Biochemist: The starting design is a 93-residue minibinder: MKKVLKQIKKFIKQAKKEGDKKVVEGGEWYYKILKKLAKAVAKGPSPSAEKKLRKWAKRLYENLQIYAQSGKASKKQLKKIKKLLKELKKELQ

Its target is plethodontid modulating factor from Sordariales, possibly just one domain: MAKFLALLLTTAAALGLVQAQCPANAVLCGTTIVDTLQCAPEGSLVFITPAGNDPRNCAFHTNEDGLPQGRGAFCCAEGRCFQNGLQASCD

Modelled complex:
Amino acid sequence: MAKFLALLLTTAAALGLVQAQCPANAVLCGTTIVDTLQCAPEGSLVFITPAGNDPRNCAFHTNEDGLPQGRGAFCCAEGRCFQNGLQASCD
Amino acid sequence: MKKVLKQIKKFIKQAKKEGDKKVVEGGEWYYKILKKLAKAVAKGPSPSAEKKLRKWAKRLYENLQIYAQSGKASKKQLKKIKKLLKELKKELQ
Repeated sequence: MAKFLALLLTTAAALGLVQAQCPANAVLCGTTIVDTLQCAPEGSLVFITPAGNDPRNCAFHTNEDGLPQGRGAFCCAEGRCFQNGLQASCD
Repeated sequence: MKKVLKQIKKFIKQAKKEGDKKVVEGGEWYYKILKKLAKAVAKGPSPSAEKKLRKWAKRLYENLQIYAQSGKASKKQLKKIKKLLKELKKELQ
């Protein structure tokens, strides 16, 4: 009883409190981050997106903690960022 | 951490005043995370929560440095960002 209730509270808290990490050491399109995995909001990517670009059309490296980085980010033409597993590329 | 959270709210308020909905979204996301982690740390010794709090504070610090250098932030936002970075640096040593 108590263990099951504690598990439910922990799970609900994780879903409602902090969903902070994408896959680690990956290259992810903004669409993958925001729409597919929902591991960070578009607004958080805006801070690190190269000027003049839509975050959804850019690819971001994630660090060992699964956090999208500005370093090494590259941007594609609209609709041209493709996700293949944990790697991303422009078409 | 109380001063950092206050400065994030001021940053968000300025972004709302400028109609910058995506910056508001990003600021509110960081605020929610840091507030929850700060609350967890305040409840008692939690090395895991303290480590997460420092990681997220550092992430915000680094992201705002990039944003401040990008040329995308208004002069008024840069003023808010500089003050927030100062408070974050104090928390990160």

How does the binder sit?

Structural biologist: Every structure and outcome here is a computed prediction, with no experiment behind it. The binder's Phe11, Val23, Tyr30 and Tyr67 gather around Phe47 on a target helix. On binder helix 2, Lys22 forms a salt bridge with target Glu42, while Glu25 and Trp29 meet the target around Pro41. Helix 3 lies against target Ile48, Asp65 and Leu67, and the binder's Lys72 reaches from a loop to the target backbone.

Biochemist: Take Glu25 to Asp with Gly26 to Ser. Glu25 rests on target Pro41 and hydrogen-bonds to the backbone of target Gly43; Gly26 grazes target Gly43, Ser44 and Phe47. Is this mutant weaker?

Structural biologist: Yes, far weaker in the prediction, with no reliable placement. Aspartate may fall short of the backbone, or serine may crowd the target helix. The starting design remains the parent, the best so far.

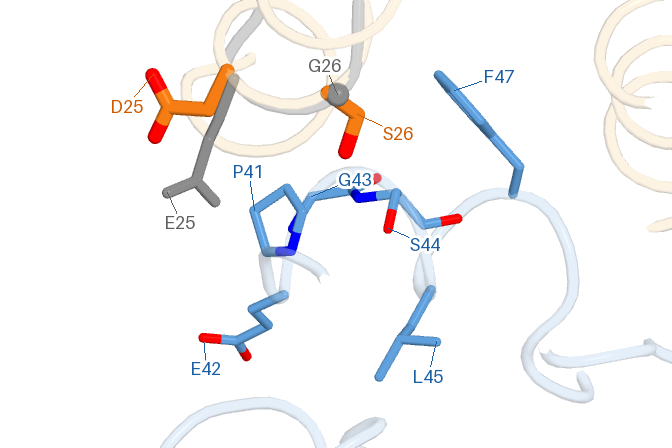
Glu25 to Asp and Gly26 to Ser overlaid on the parent's pose, with old side chains gray, new ones orange, and target residues including Pro41, Gly43 and Phe47 blue. Here and below, any dashes link polar atoms that lie close in one sampled model; the text counts only contacts that most of the models share.

Biochemist: Binder Val23 touches target Phe47, and binder Ile66 touches target Ile48. Is Val23 to Ala with Ile66 to Met an improvement?

Structural biologist: No, a large predicted step backward. No convincing pose emerges. Trimming valine or replacing a branched side chain with a flexible one could each loosen the hydrophobic fit.

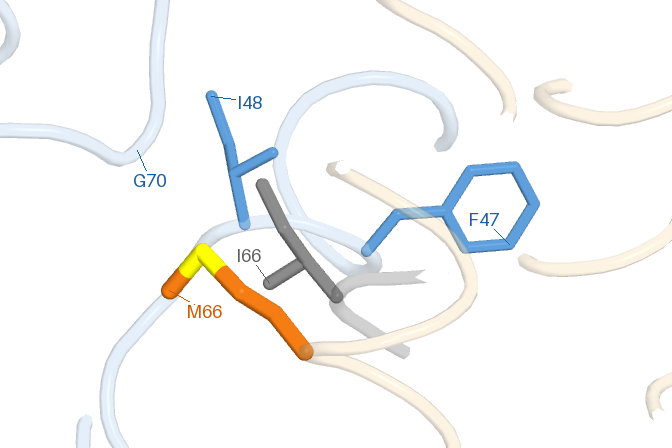
Ile66 to Met near target Phe47, Ile48 and Gly70.

Biochemist: Consider Lys22 to Thr. The lysine pairs with target Glu42 and lies against target Val46. Does the mutation raise, lower or preserve binding?

Structural biologist: It sharply lowers predicted binding and leaves the pose uncertain. Threonine is short and neutral, so the lysine's reach, charge or both probably matter.

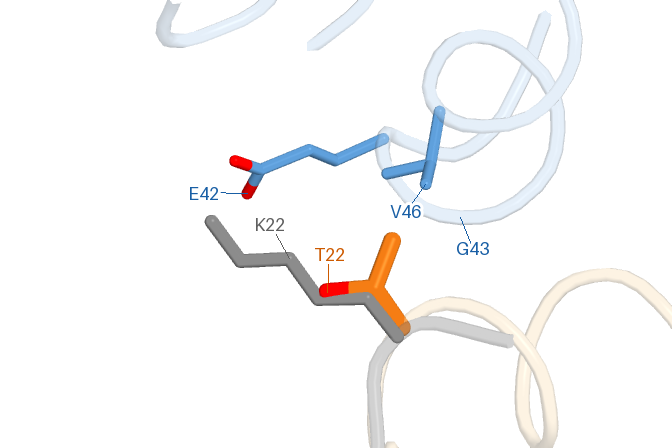
Lys22 to Thr overlaid on the parent's pose, beside target Glu42 and Val46.

Biochemist: Gly26 skims the target helix, and binder Arg59 leans on target Leu67. Does Gly26 to Tyr with Arg59 to Ile sacrifice strength?

Structural biologist: Yes, much of the predicted strength goes, and no dependable pose remains. Both mutants replacing Gly26 fare badly, suggesting little room there, though neither isolates it.

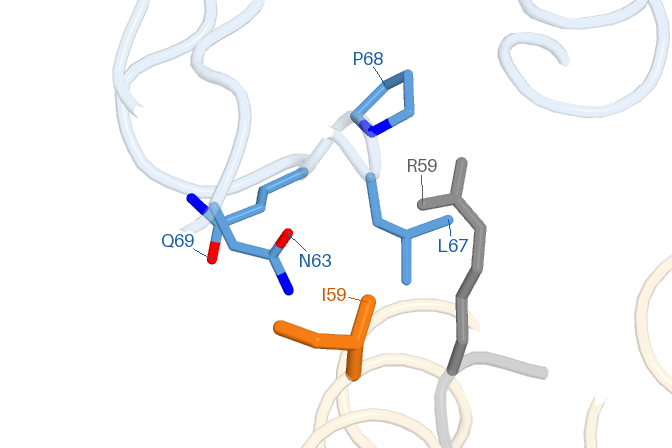
Arg59 to Ile near target Leu67, Pro68 and Gln69.

Biochemist: Binder Trp29 covers target Ala40, Pro41 and Ser44. Does Trp29 to Tyr make a weaker binder?

Structural biologist: Not weaker; it is predicted to be stronger, and becomes the parent. Tyrosine keeps target Pro41 and Ser44 but leaves Ala40. The smaller ring may fit more comfortably, though these contacts alone don't explain the gain.

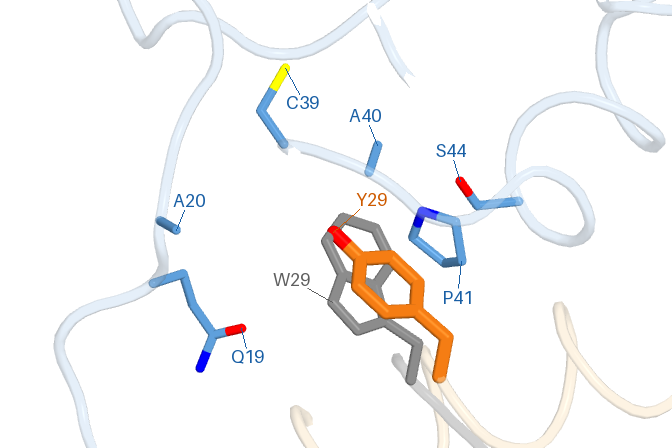
Trp29 to Tyr beside target Ala40, Pro41 and Ser44.

Biochemist: Binder Lys55 makes a salt bridge with target Asp65. Does Lys55 to Met improve on the parent?

Structural biologist: No, the predictions are roughly equal, so the parent stays. Methionine lies against target Leu67 instead, and that hydrophobic contact may offset the lost charge pair.

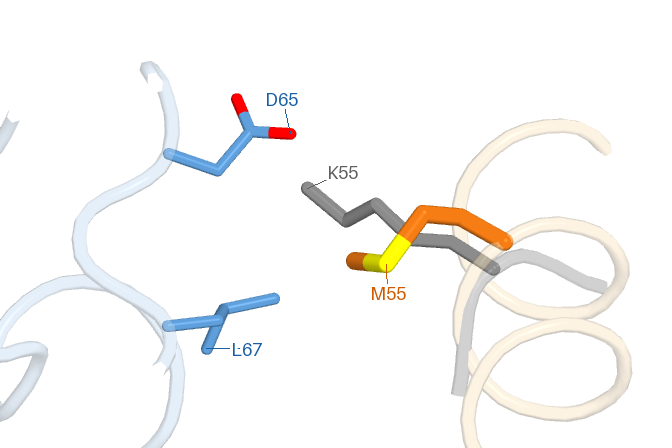
Lys55 to Met with target Asp65 and Leu67.

Biochemist: Consider Lys22 to Pro with Lys36 to Asn. Lys22 meets target Glu42 and Val46, while Lys36 now just brushes target Gly16 and Leu17. Does binding rise, fall or hold?

Structural biologist: Predicted binding falls steeply. Proline keeps target Val46 but loses the salt bridge, and Asn36 has no lasting contact. The pose shifts, parting binder Glu25 from target Pro41 and breaking a backbone hydrogen bond between binder Tyr67 and target Phe47. The missing lysine at 22 is a plausible cause, and proline may also disturb the helix.

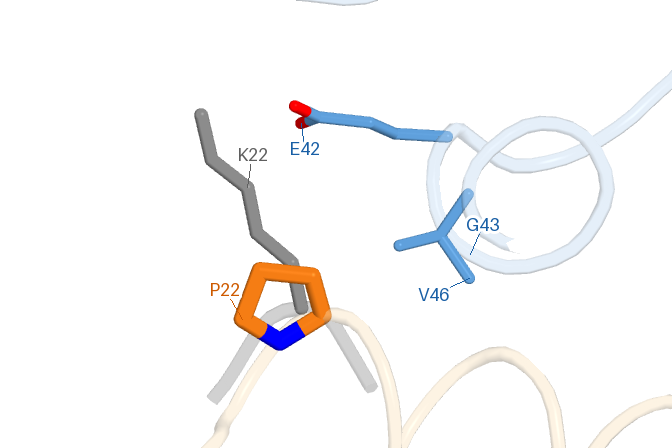
Lys22 to Pro beside target Glu42 and Val46.

Biochemist: Binder Arg59 touches target Leu67 and now hydrogen-bonds to the target's Gln69 and Pro68 backbone. Binder Lys72 bonds to the target backbone at Val46 and Thr49 and touches Ala51. Does Arg59 to Val with Lys72 to Glu cost strength?

Structural biologist: Yes, predicted strength drops. Target Leu67 and Ala51 stay in contact, but those hydrogen bonds vanish. Neither new side chain can donate one, and a fresh salt bridge from binder Lys55 to target Glu64 apparently cannot compensate.

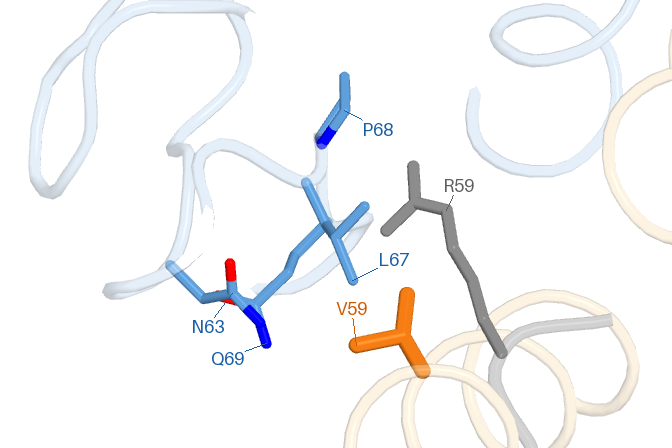
Arg59 to Val near target Leu67, Pro68 and Gln69.

Biochemist: Starting from those same contacts, is Arg59 to Val with Lys72 to Asp an improvement on the parent?

Structural biologist: No, a big step backward in the prediction. The same hydrogen bonds disappear, and aspartate scarcely reaches target Ala51. Since both mutants share Val59, the larger loss points to position 72, perhaps because aspartate is shorter than glutamate.

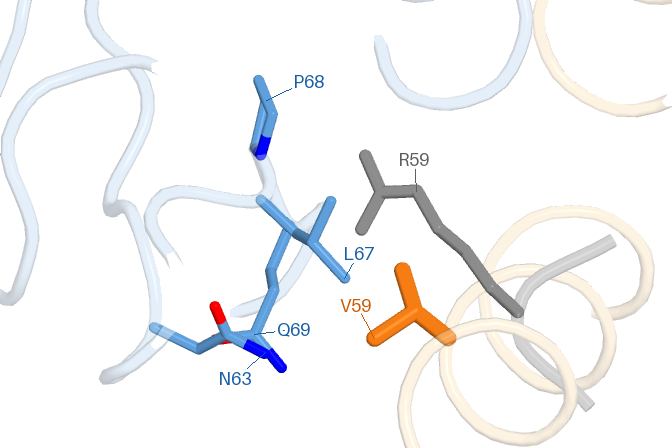
Arg59 to Val alongside target Leu67, Pro68 and Gln69.

Biochemist: Consider Arg59 to Asn, against that same target loop, with Ala68 to Val, where alanine has no regular target contact. What happens to binding?

Structural biologist: Predicted binding rises, and both mutations enter the parent. Asn59 keeps target Leu67 and the bond to target Pro68, while Val68 stays off the interface. The binder's Asn63 leaves target Phe47 and also bonds to the Pro68 backbone; binder Tyr29 reaches target Ala40, and binder Ile66 target Gly70. A compact donor may suit this loop, but Val68 could contribute indirectly.

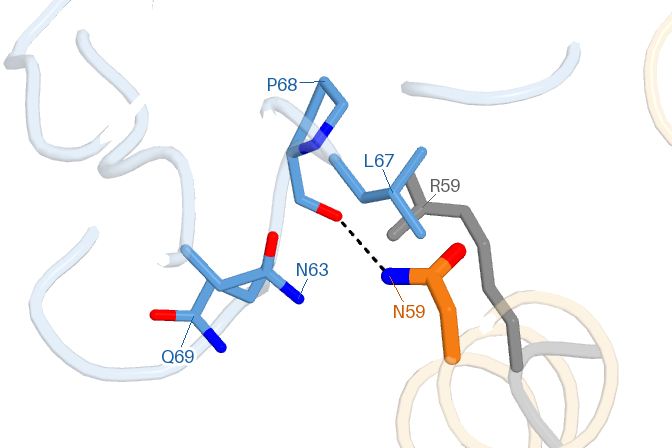
Arg59 to Asn near target Leu67, Pro68 and Gln69.

Biochemist: Binder Asn63 has that backbone bond and rests on target Ile48. Does Asn63 to Ser sacrifice strength?

Structural biologist: No, predicted strength is preserved, and the parent stays. Serine only grazes target Phe47 and Ile48, while binder Asn59 switches its hydrogen bond from target Pro68 to Gln69. This polar network seems able to rearrange.

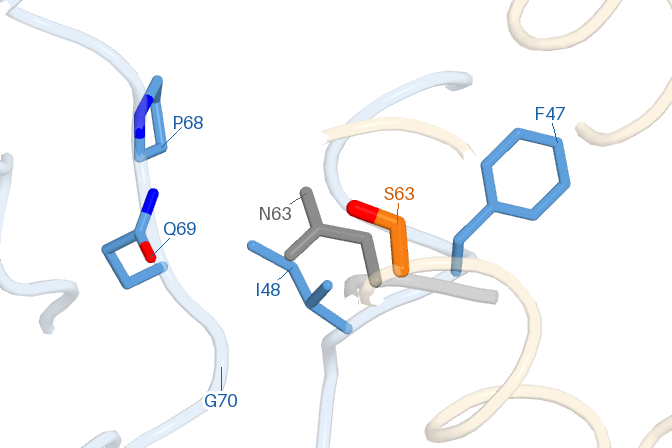
Binder Asn63 to Ser near target Phe47, Ile48 and Pro68.

Biochemist: Binder Leu64 sits against target Phe47. Does Leu64 to Trp weaken binding?

Structural biologist: No, it is predicted to be equivalent, so leucine stays. Tryptophan meets the same ring, suggesting that extra bulk is tolerated without adding anything.

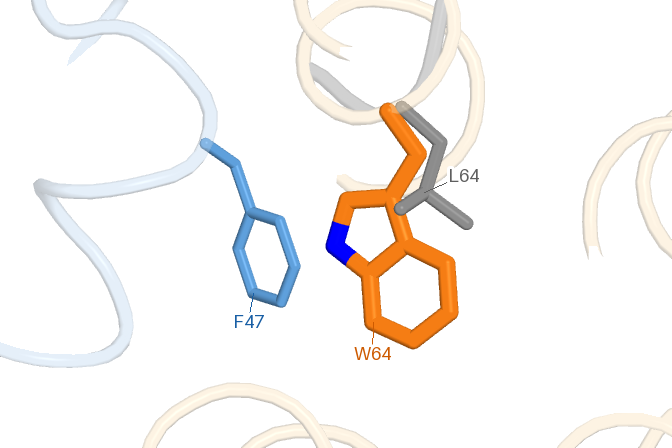
Leu64 to Trp beside target Phe47.

Biochemist: Is Glu25 to Leu with Lys52 to Trp an improvement? Glu25 engages target Pro41 and Gly43, and Lys52 brushes target Leu15.

Structural biologist: No, a major predicted setback. Trp52 finds target Thr11 and Asp65, but Leu25 makes no stable contact, and binder Tyr29 leaves target Ala40. Leucine's side chain cannot hydrogen-bond to target Gly43, which may explain the loss, although the tryptophan could share the blame.

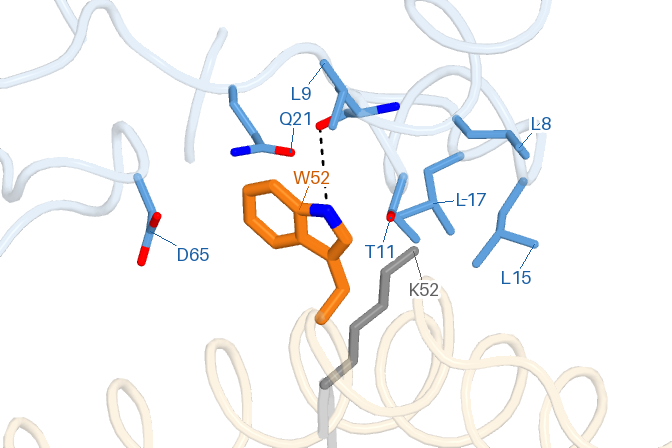
Lys52 to Trp with target Thr11, Leu15 and Asp65.

Biochemist: Consider Lys55 to Ala with Ile66 to Asn. Lys55 pairs with target Asp65, and Ile66 touches target Ile48 and Gly70. Do they raise, lower or preserve binding?

Structural biologist: They raise predicted binding, and both are carried forward. Ala55 touches target Asp65 without a salt bridge, Asn66 keeps target Ile48, and binder Tyr29 gains a hydrogen bond to the backbone of target Cys39. The binder may settle better overall, but neither mutation can take sole credit.

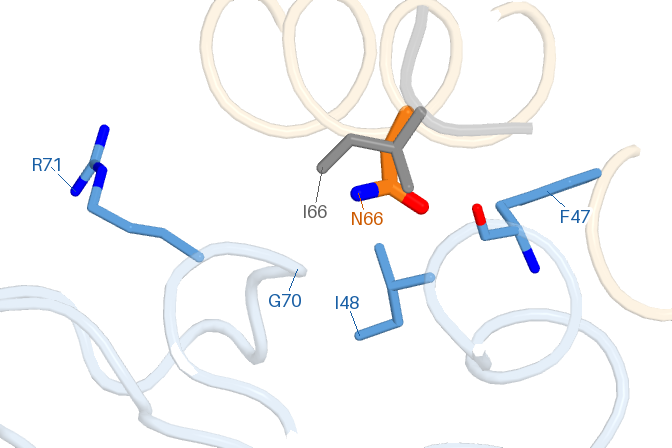
Ile66 to Asn near target Ile48 and Gly70.

Biochemist: Does Val23 to Trp with Ala49 to Ile give up strength? Val23 meets target Phe47, while Ala49 has no consistent target contact.

Structural biologist: Yes, the predicted loss is large, with no trustworthy pose. Mutants carrying either alanine or tryptophan at 23 fare badly, so valine's size may matter, though each has a second mutation.

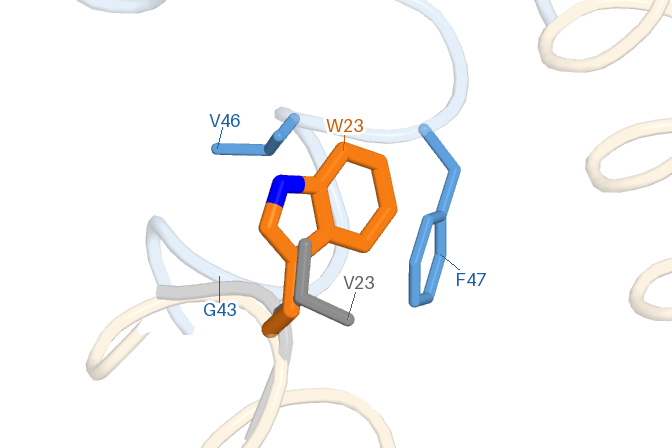
Val23 to Trp overlaid on the parent's pose, near target Gly43, Val46 and Phe47.

Biochemist: Neither Ile33 nor Ala40 of the binder touches the target consistently. Is Ile33 to Val with Ala40 to Ile weaker?

Structural biologist: Not weaker, just equivalent in the prediction, and the parent stays. Val33 grazes target Gln19 and Ile40 finds no steady partner, so both positions look peripheral.

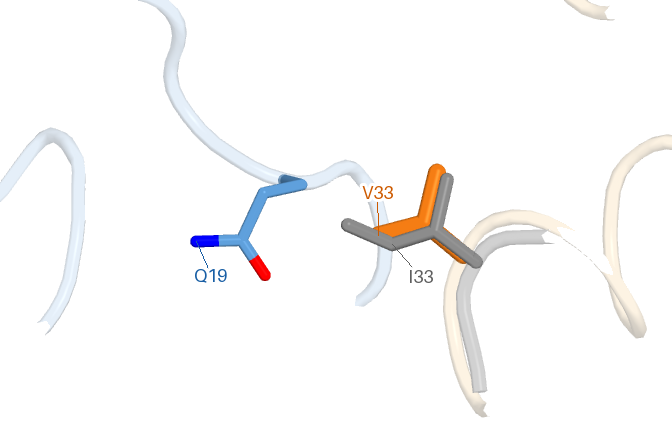
Ile33 to Val near target Gln19.

Biochemist: Binder Lys22 still meets target Glu42 and Val46, and binder Asn63 meets target Ile48 and Pro68. Does Lys22 to Ser with Asn63 to Gln improve things?

Structural biologist: No, it is predicted to be far worse. Glutamine keeps the asparagine's contacts, whereas serine retains only target Val46. Binder Tyr29 also loses target Cys39 and Ala40. Losing the salt bridge is the likelier cause, in line with the threonine and proline mutants.

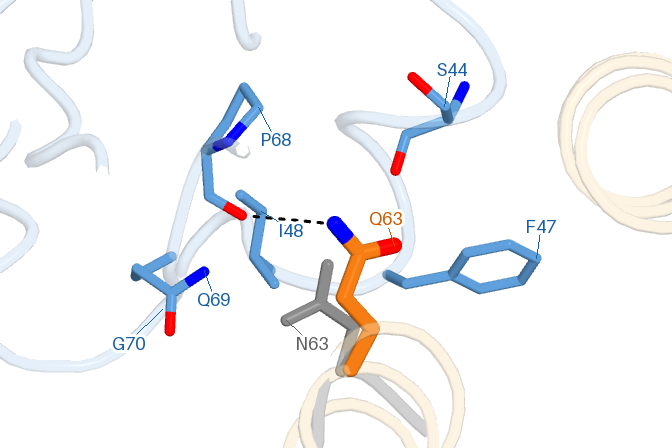
Binder Asn63 to Gln near target Ile48, Pro68 and Gln69.

Biochemist: Consider Tyr29 to Ile. The tyrosine bonds to the backbone of target Cys39 and covers target Ala40, Pro41 and Ser44. Does binding rise, fall or hold?

Structural biologist: Predicted binding falls. Isoleucine touches target Pro41 and Gly43, and the binder shifts: its Lys22 loses target Glu42 and Val46, while its Glu25 approaches the like-charged Glu42. An aromatic ring at 29 probably helps keep helix 2 aligned.

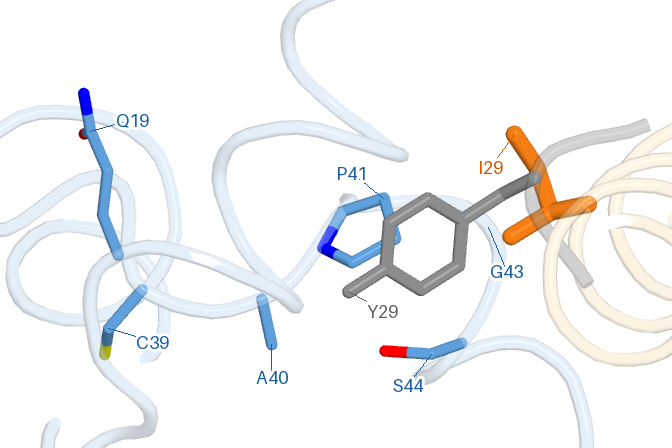
Tyr29 to Ile with target Cys39, Pro41, Gly43 and Ser44.

Biochemist: Does Ile33 to Val alone sacrifice strength? The isoleucine has no persistent target contact.

Structural biologist: No, predicted strength holds, and the parent stays. Valine rests against target Val18, a contact that seems to add little.

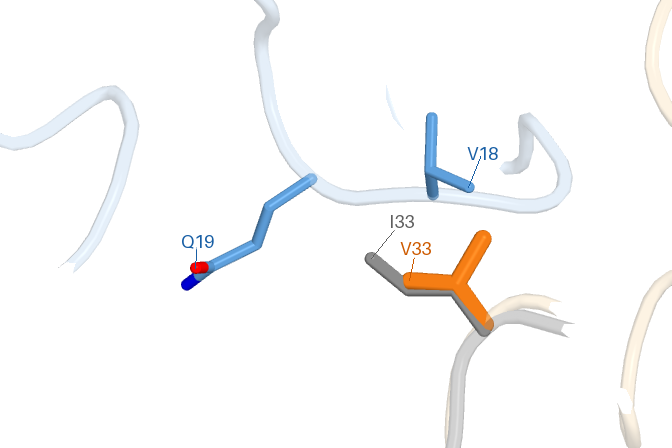
Ile33 to Val beside target Val18 and Gln19.

Biochemist: Which design is best overall?

Structural biologist: The one carrying Trp29 to Tyr, Lys55 to Ala, Arg59 to Asn, Ile66 to Asn and Ala68 to Val. It is predicted to be far better than the start, with a confidently modelled interface. Its sequence is: MKKVLKQIKKFIKQAKKEGDKKVVEGGEYYYKILKKLAKAVAKGPSPSAEKKLRAWAKNLYENLQNYVQSGKASKKQLKKIKKLLKELKKELQ

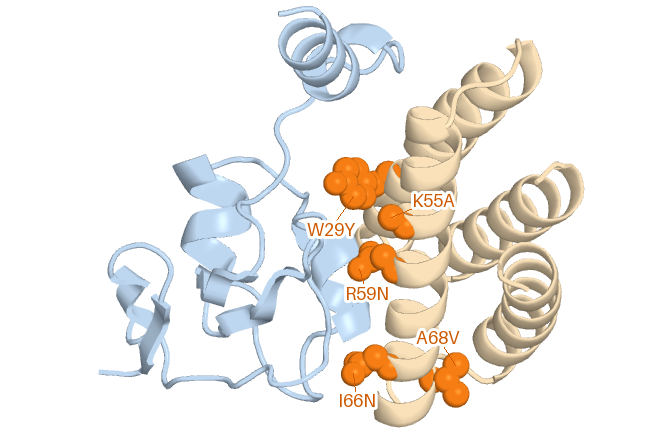
The final complex, with the target pale blue, the binder pale orange, and side chains that differ from the start as orange spheres.

Biochemist: So what does this target want from a binder?

Structural biologist: The predictions favor a hydrophobic cradle for target Phe47, built from binder Phe11, Val23, Tyr30, Leu64 and Tyr67. On helix 2, they favor a long, positive side chain at 22 facing target Glu42, and an aromatic at 29, preferably tyrosine, over target Pro41. Single mutations support both preferences.

Paired mutations suggest, less firmly, keeping binder Val23, Glu25 and Gly26, and offering the target backbone hydrogen-bond donors such as Asn59 and Lys72. Binder positions 33, 55, 63 and 64 tolerate some change, and the salt bridge to target Asp65 appears dispensable. The predictions argue against short, neutral residues at 22, isoleucine at 29, resizing 23, filling the space at 26, and an acid at 72.